The target is ribosome-binding factor A from an Armatimonadota bacterium.

Target sequence: MTRRQERVSELIRSVMSDILLREARDPRFGFLTVTEVKISADLRDATIFVSVLGEHEQAEDALRALKGATGYIRCELAKRAGLRVVPVLNFRLDPSAEHSARVLELLEKIRREEQTESATSGSGSESSETAE

Starting binder sequence: QKEEEFNKLISLQSKKLYKILSYFAEKGLISEKLVEEAPDFSKVSLEEAKKDLSFYRKILEQLKKVGGKEANKGYEIIGQFLLKLLNQ

Structure prediction before any mutation:
Amino acid sequence: MTRRQERVSELIRSVMSDILLREARDPRFGFLTVTEVKISADLRDATIFVSVLGEHEQAEDALRALKGATGYIRCELAKRAGLRVVPVLNFRLDPSAEHSARVLELLEKIRREEQTESATSGSGSESSETAE
Amino acid sequence: QKEEEFNKLISLQSKKLYKILSYFAEKGLISEKLVEEAPDFSKVSLEEAKKDLSFYRKILEQLKKVGGKEANKGYEIIGQFLLKLLNQ
Repeated sequence: MTRRQERVSELIRSVMSDILLREARDPRFGFLTVTEVKISADLRDATIFVSVLGEHEQAEDALRALKGATGYIRCELAKRAGLRVVPVLNFRLDPSAEHSARVLELLEKIRREEQTESATSGSGSESSETAE
Repeated sequence: QKEEEFNKLISLQSKKLYKILSYFAEKGLISEKLVEEAPDFSKVSLEEAKKDLSFYRKILEQLKKVGGKEANKGYEIIGQFLLKLLNQ
């Protein structure tokens, strides 16, 4: 995948995540997140992978709702991403049961910050105190 | 701009987040005790959200420990929300 494709994919993923967060009140979408965006080489087609909590039927209902809202979503994407040509959106359920590298890295960052905070603040909870 | 949009997103997510945590506990993916420790998600600043990182870590670790299809979906949903919360 080219550098331009990577940049556009990440931009679309970020904007899609924002759009779907705002639609969080819509019960038709259920509990979902965008896990990955793949864009074609000509930047005309984007496949949006989503993960949906619940049984397969709930996931299919969420997918149907996303497909029914494609026009709205493309309009919001055009506004927020500043794309001259908005790709055709293809929504797919993410079949993966694996933990993404981005979330794993985030967990490690949080653990490191907790260790640094504990060492600096002197354990903060029930342990002995330190000056730093 | 960015902070204002972040605060808006957090406000919209607070009810949904409580529902998601209840769902996790119902399915045995996290303990009910952890749900009771949930912070006030209606707070809308990045600084307040950073104070809750330990809570989010506990959720992610329990989901990872349980494993399986639903737990992994929950892990990704919470993880991706947390990545957005931290502007990543």

All structures here, and every verdict on whether a mutation helps, harms or maintains binding, come from computation rather than measurement.

Problem: What does p.Leu60Ile/p.Leu83Glu, in the binder's third and fourth helices, do to the starting design?

Solution: The modelled interface is about as good as before, so the starting sequence remains the working design. Ile60 touches target Leu107 just as leucine does. Glu83 still meets target Leu106 and trades contact with Arg102 for a salt bridge to Arg13, but it also lies near the target's negative Glu10. Attraction and repulsion may roughly cancel.

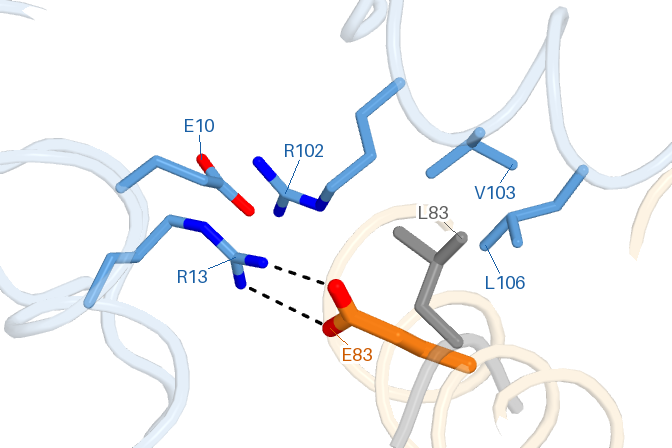
Binder p.Leu83Glu near target Glu10, Arg13, Arg102 and Leu106, with the old side chain gray, the new one orange and target residues blue. Each close-up shows one of several predicted models, with close polar atoms joined by dashes; the discussion ignores those that don't recur across predictions.

Problem: How does p.Ile77Tyr, in the fourth helix, fare?

Solution: It is predicted to stabilize the complex and enters the working design. Tyrosine keeps isoleucine's contacts with target Phe31, Leu32 and Leu53, though not Thr33. A broad aromatic ring plausibly covers this hydrophobic patch better. Elsewhere, binder Lys27 gains a salt bridge to target Glu55.

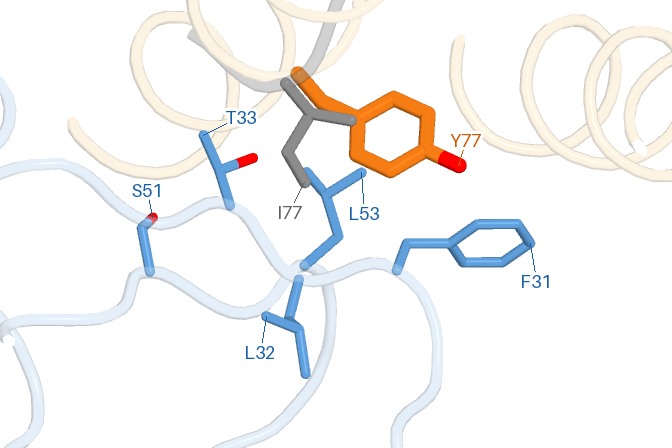
Binder p.Ile77Tyr beside target Phe31, Leu32, Thr33 and Leu53.

Problem: What follows from p.Lys16Ala/p.Gln88Ser, in the first helix and at the C-terminus?

Solution: This mutant is far less likely to bind, by the model, and is discarded without a reliable placement on the target. In the working design, Lys16 lies against target Ala24 and Phe31 and hydrogen-bonds to the Ala24 backbone, whereas Gln88 only grazes target Lys109. Losing the long lysine is the likelier cause, although the mutations are not separated.

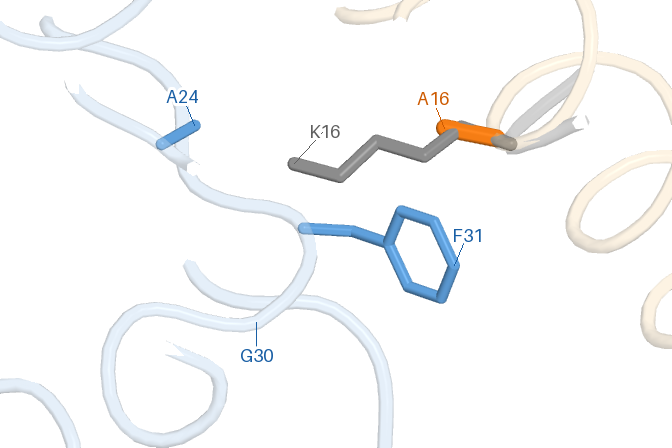
Binder p.Lys16Ala, laid onto the earlier design's pose, near target Ala24, Gly30 and Phe31.

Problem: What is the effect of p.Glu76His, in the fourth helix?

Solution: The modelled interface deteriorates sharply, and glutamate stays. Glu76 touches target His99 and hydrogen-bonds to both the side chain and backbone of Ser100. Histidine touches target Thr35 and Ser100 without those bonds, and binder Asn72 loses its hold on target Ala97. The ring apparently cannot replace a carboxylate as a hydrogen-bond acceptor here.

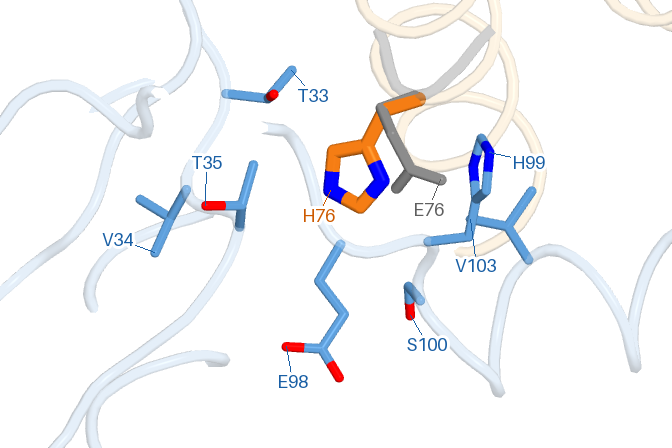
Binder p.Glu76His among target Thr35, His99 and Ser100.

Problem: How does the complex respond to p.Gln13Leu/p.Gly79Tyr, in the first and fourth helices?

Solution: The pair is predicted to destabilize it severely, leaving no dependable binding mode, and is dropped. Gln13 normally rests against target Leu21, while Gly79 sits just within reach of target Val103 and Leu106. Tyrosine may be too bulky for that gap, though Leu13 could also contribute.

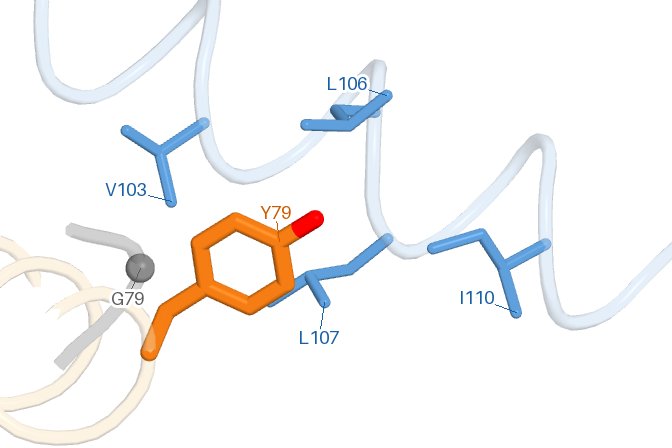
Binder p.Gly79Tyr facing target Val103, Leu106, Leu107 and Ile110.

Problem: What comes of p.Leu60Ile/p.Lys64Arg, both in the third helix?

Solution: The mutant is less likely to bind, by the model, and is set aside. Ile60 preserves the contact with target Leu107, but Arg64 gives up lysine's contact with target His99 and finds no lasting partner. Binder Glu61 also loses its salt bridge to target Arg111. Keeping the same charge does not guarantee the same fit.

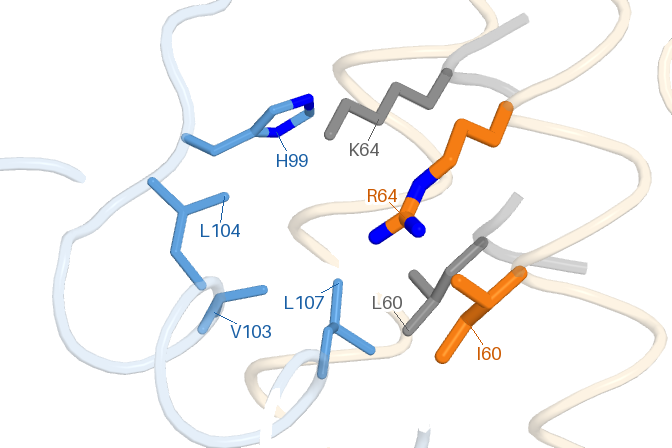
Binder p.Leu60Ile/p.Lys64Arg opposite target His99, Val103, Leu104 and Leu107.

Problem: What happens with p.Lys16Phe/p.Ser54His, in the first and third helices?

Solution: The modelled interface deteriorates, so neither mutation is kept. His54 hydrogen-bonds to target Glu114, which serine hardly reaches. Phe16 still touches target Ala24 but loses the backbone hydrogen bond and the Phe31 contact. Lysine's flexible stem and polar tip seem better suited to this target loop.

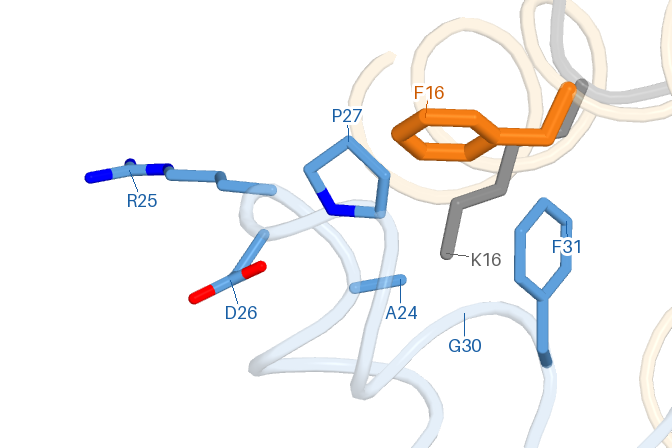
Binder p.Lys16Phe by target Ala24, Gly30 and Phe31.

Problem: Where does p.Lys73Glu/p.Tyr75Arg, in the fourth helix, lead?

Solution: It is predicted to destabilize the complex greatly, with no trustworthy arrangement emerging, and is rejected. Lys73 lies along target Val52 and Leu53 and donates a hydrogen bond to the Val52 backbone, which glutamate's carboxylate cannot do. Arginine puts a charge where Tyr75 covers target His99 and Val103. Either change could be responsible.

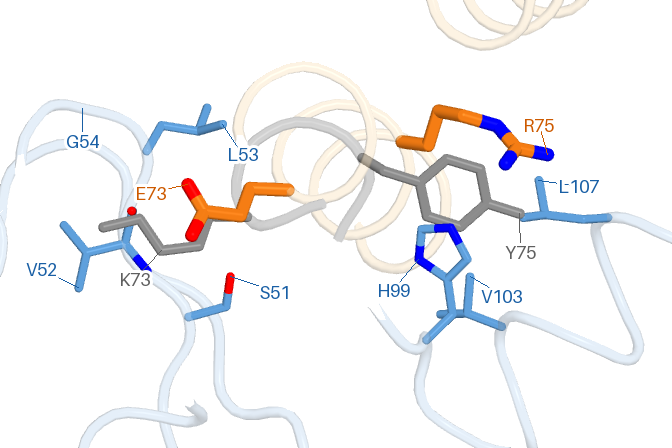
Binder p.Lys73Glu/p.Tyr75Arg near target Val52, Leu53, His99 and Val103.

Problem: What does the model make of p.Tyr23Asn/p.Gly74Met, in the first and fourth helices?

Solution: It finds this mutant much less likely to bind and cannot place it with confidence, so the working design stands. Tyr23 only brushes target Gly54, and Gly74 only brushes target Leu53. These faint contacts do not explain the result, though methionine might crowd a tight space.

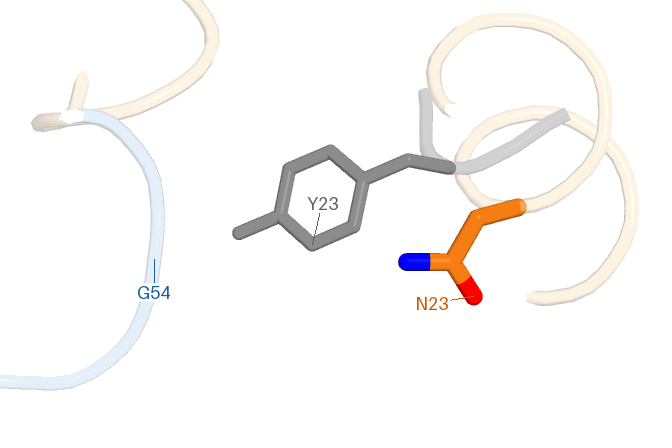
Binder p.Tyr23Asn, laid onto the earlier design's pose, near target Gly54.

Problem: What does p.Glu70Ala do in the fourth helix?

Solution: It is predicted to destabilize the complex drastically and is not retained. No reliable binding mode remains. Glu70 hydrogen-bonds to the backbone of target Gly54, which alanine's methyl group cannot do. That bond may anchor the helix to this target loop.

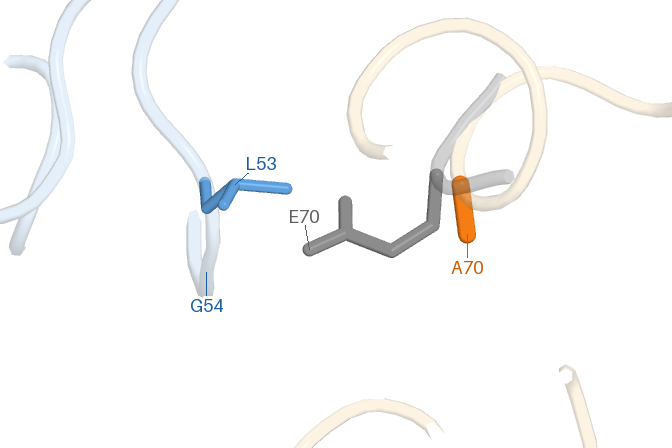
Binder p.Glu70Ala, laid onto the earlier design's pose, beside target Leu53 and Gly54.

Problem: How does p.Ile20Ala/p.Tyr75Asp, in the first and fourth helices, compare with the working design?

Solution: By the model it is far less likely to bind, and it is abandoned with its position on the target unresolved. Alanine shortens a side chain that touches target Phe31 and Leu53. Aspartate replaces the ring covering target His99 and Val103 with a small charged group. Both mutants with a charge at binder position 75 fare badly, although each carries another mutation.

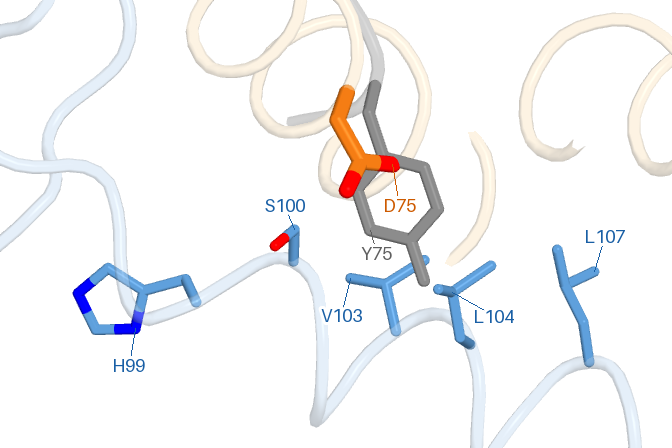
Binder p.Tyr75Asp facing target His99, Val103 and Leu107.

Problem: What results from p.Leu12Phe/p.Gln80Asn, in the first and fourth helices?

Solution: The modelled interface improves, and both mutations join the working design. Phe12 meets target Arg25 as leucine does, offering it a flat aromatic face. The shorter Asn80 keeps glutamine's contact with target Thr33 and adds a hydrogen bond to Arg102. Binder Leu9 also picks up target Arg22. Either mutation, or both, may account for the gain.

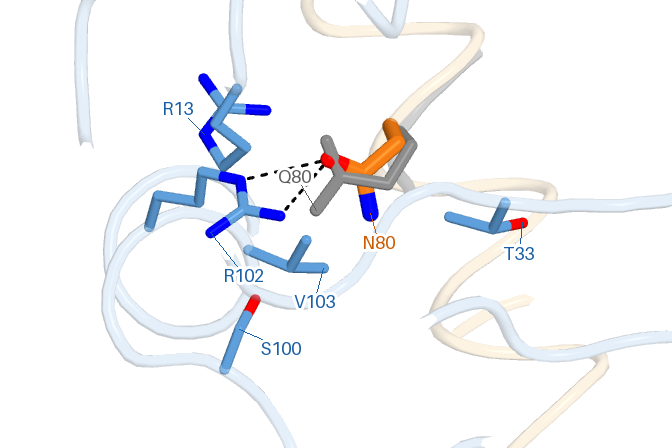
Binder p.Gln80Asn with target Thr33 and Arg102.

Problem: What is the outcome of p.Leu9Glu/p.Gly79Val, in the first and fourth helices?

Solution: The mutant is much less likely to bind, by the model, has no convincing placement and is discarded. Glutamate replaces the leucine lying against target Arg22, and valine adds bulk near target Val103 and Leu106. As with tyrosine, crowding at binder position 79 is plausible, but the accompanying mutation again leaves doubt.

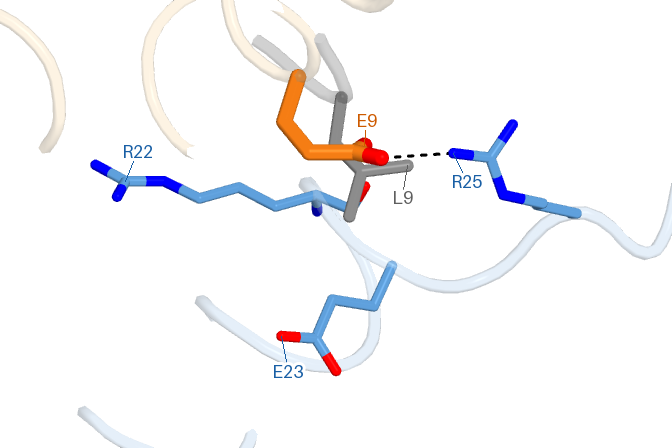
Binder p.Leu9Glu near target Arg22, Glu23 and Arg25.

Problem: How does p.Ile20Ala/p.Lys84Phe, in the first and fourth helices, affect the complex?

Solution: The pair is predicted to stabilize it and is carried into the working design. Ala20 keeps contact with target Phe31 but lets go of Leu53. Where Lys84 touches target Ser17 and Leu21, phenylalanine spreads over Asp18, Leu21 and Arg22, and binder Gln88 gains a hydrogen bond to that arginine. The ring probably covers this helix face well, though its effect is not isolated. Since Ala20 is tolerated here, Asp75 becomes the likelier cause of the earlier loss.

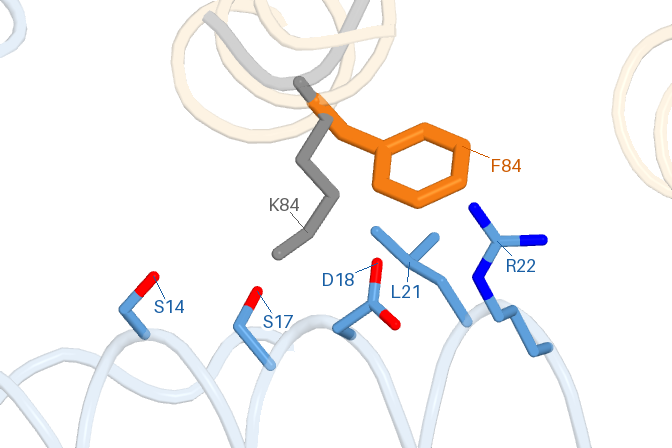
Binder p.Lys84Phe against target Ser17, Asp18, Leu21 and Arg22.

Problem: What does p.Leu60Ile/p.Glu76His, in the third and fourth helices, do to this working design?

Solution: The modelled interface deteriorates steeply, and the pair is dropped. Ile60 again holds target Leu107. His76 hydrogen-bonds to the backbone of target Glu98 but forfeits glutamate's bonds to Ser100, while binder Asn72 loses its packing against target His99. The result echoes that of histidine alone.

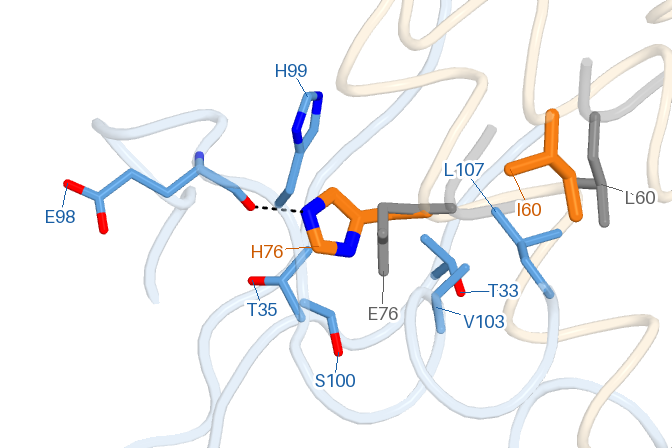
Binder p.Leu60Ile/p.Glu76His near target Thr35, Glu98, Ser100 and Leu107.

Problem: And what of p.Lys8Glu/p.Glu76His, in the first and fourth helices?

Solution: It is predicted to destabilize the complex and is not adopted. Lys8 has no stable target partner, and Glu8 merely skims target Arg25. His76 again exchanges the bonds to target Ser100 for one to the Glu98 backbone, and binder Asn80 loses target Thr33 and Arg102. The loss is milder than in the other His76 mutants, for reasons the contacts leave unclear.

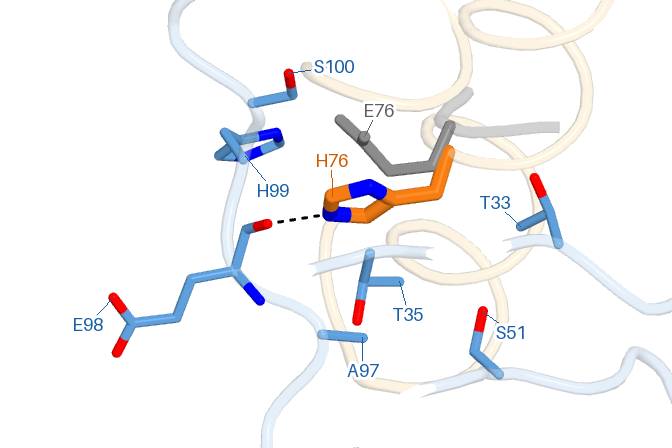
Binder p.Glu76His beside target Thr35, Glu98, His99 and Ser100.

The best design carries p.Leu12Phe/p.Ile20Ala/p.Ile77Tyr/p.Gln80Asn/p.Lys84Phe. It has a confidently modelled interface and is predicted to be far more likely to bind than the starting design.

Final binder sequence: QKEEEFNKLISFQSKKLYKALSYFAEKGLISEKLVEEAPDFSKVSLEEAKKDLSFYRKILEQLKKVGGKEANKGYEYIGNFLLFLLNQ

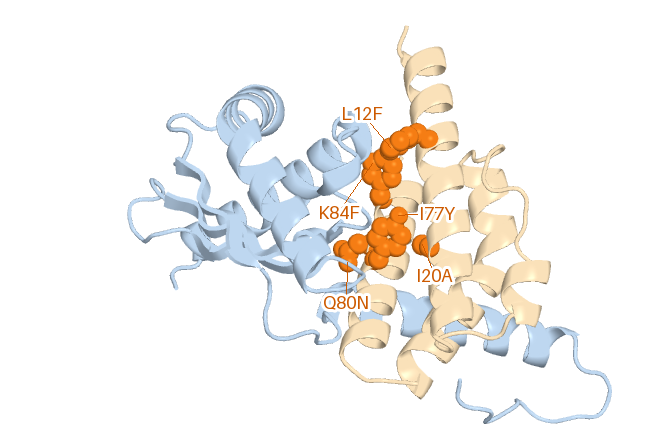
The final complex, with the target pale blue, the binder pale orange and side chains that differ from the start as orange spheres.

For this target, the predictions favor an aromatic ring at binder position 77, over target Phe31 and Leu53. With less certainty, they favor rings at 84 against target Leu21 and Arg22, at 12 against Arg25, and at 75 over His99 and Val103. Aliphatic side chains suit the target's Leu106, Leu107 and Ile110, and binder position 20 can be small.

The clearest polar preferences are binder Glu70 for the target's Gly54 backbone and Glu76 for its Ser100. Paired mutations also support binder Lys16 at the target's Ala24–Phe31 loop, Lys73 at its Val52 backbone and Asn80 at its Arg102. The predictions argue against alanine at binder position 70 and histidine at 76 and, more tentatively, against charge at 75, arginine at 64 and bulk in place of Gly74 or Gly79.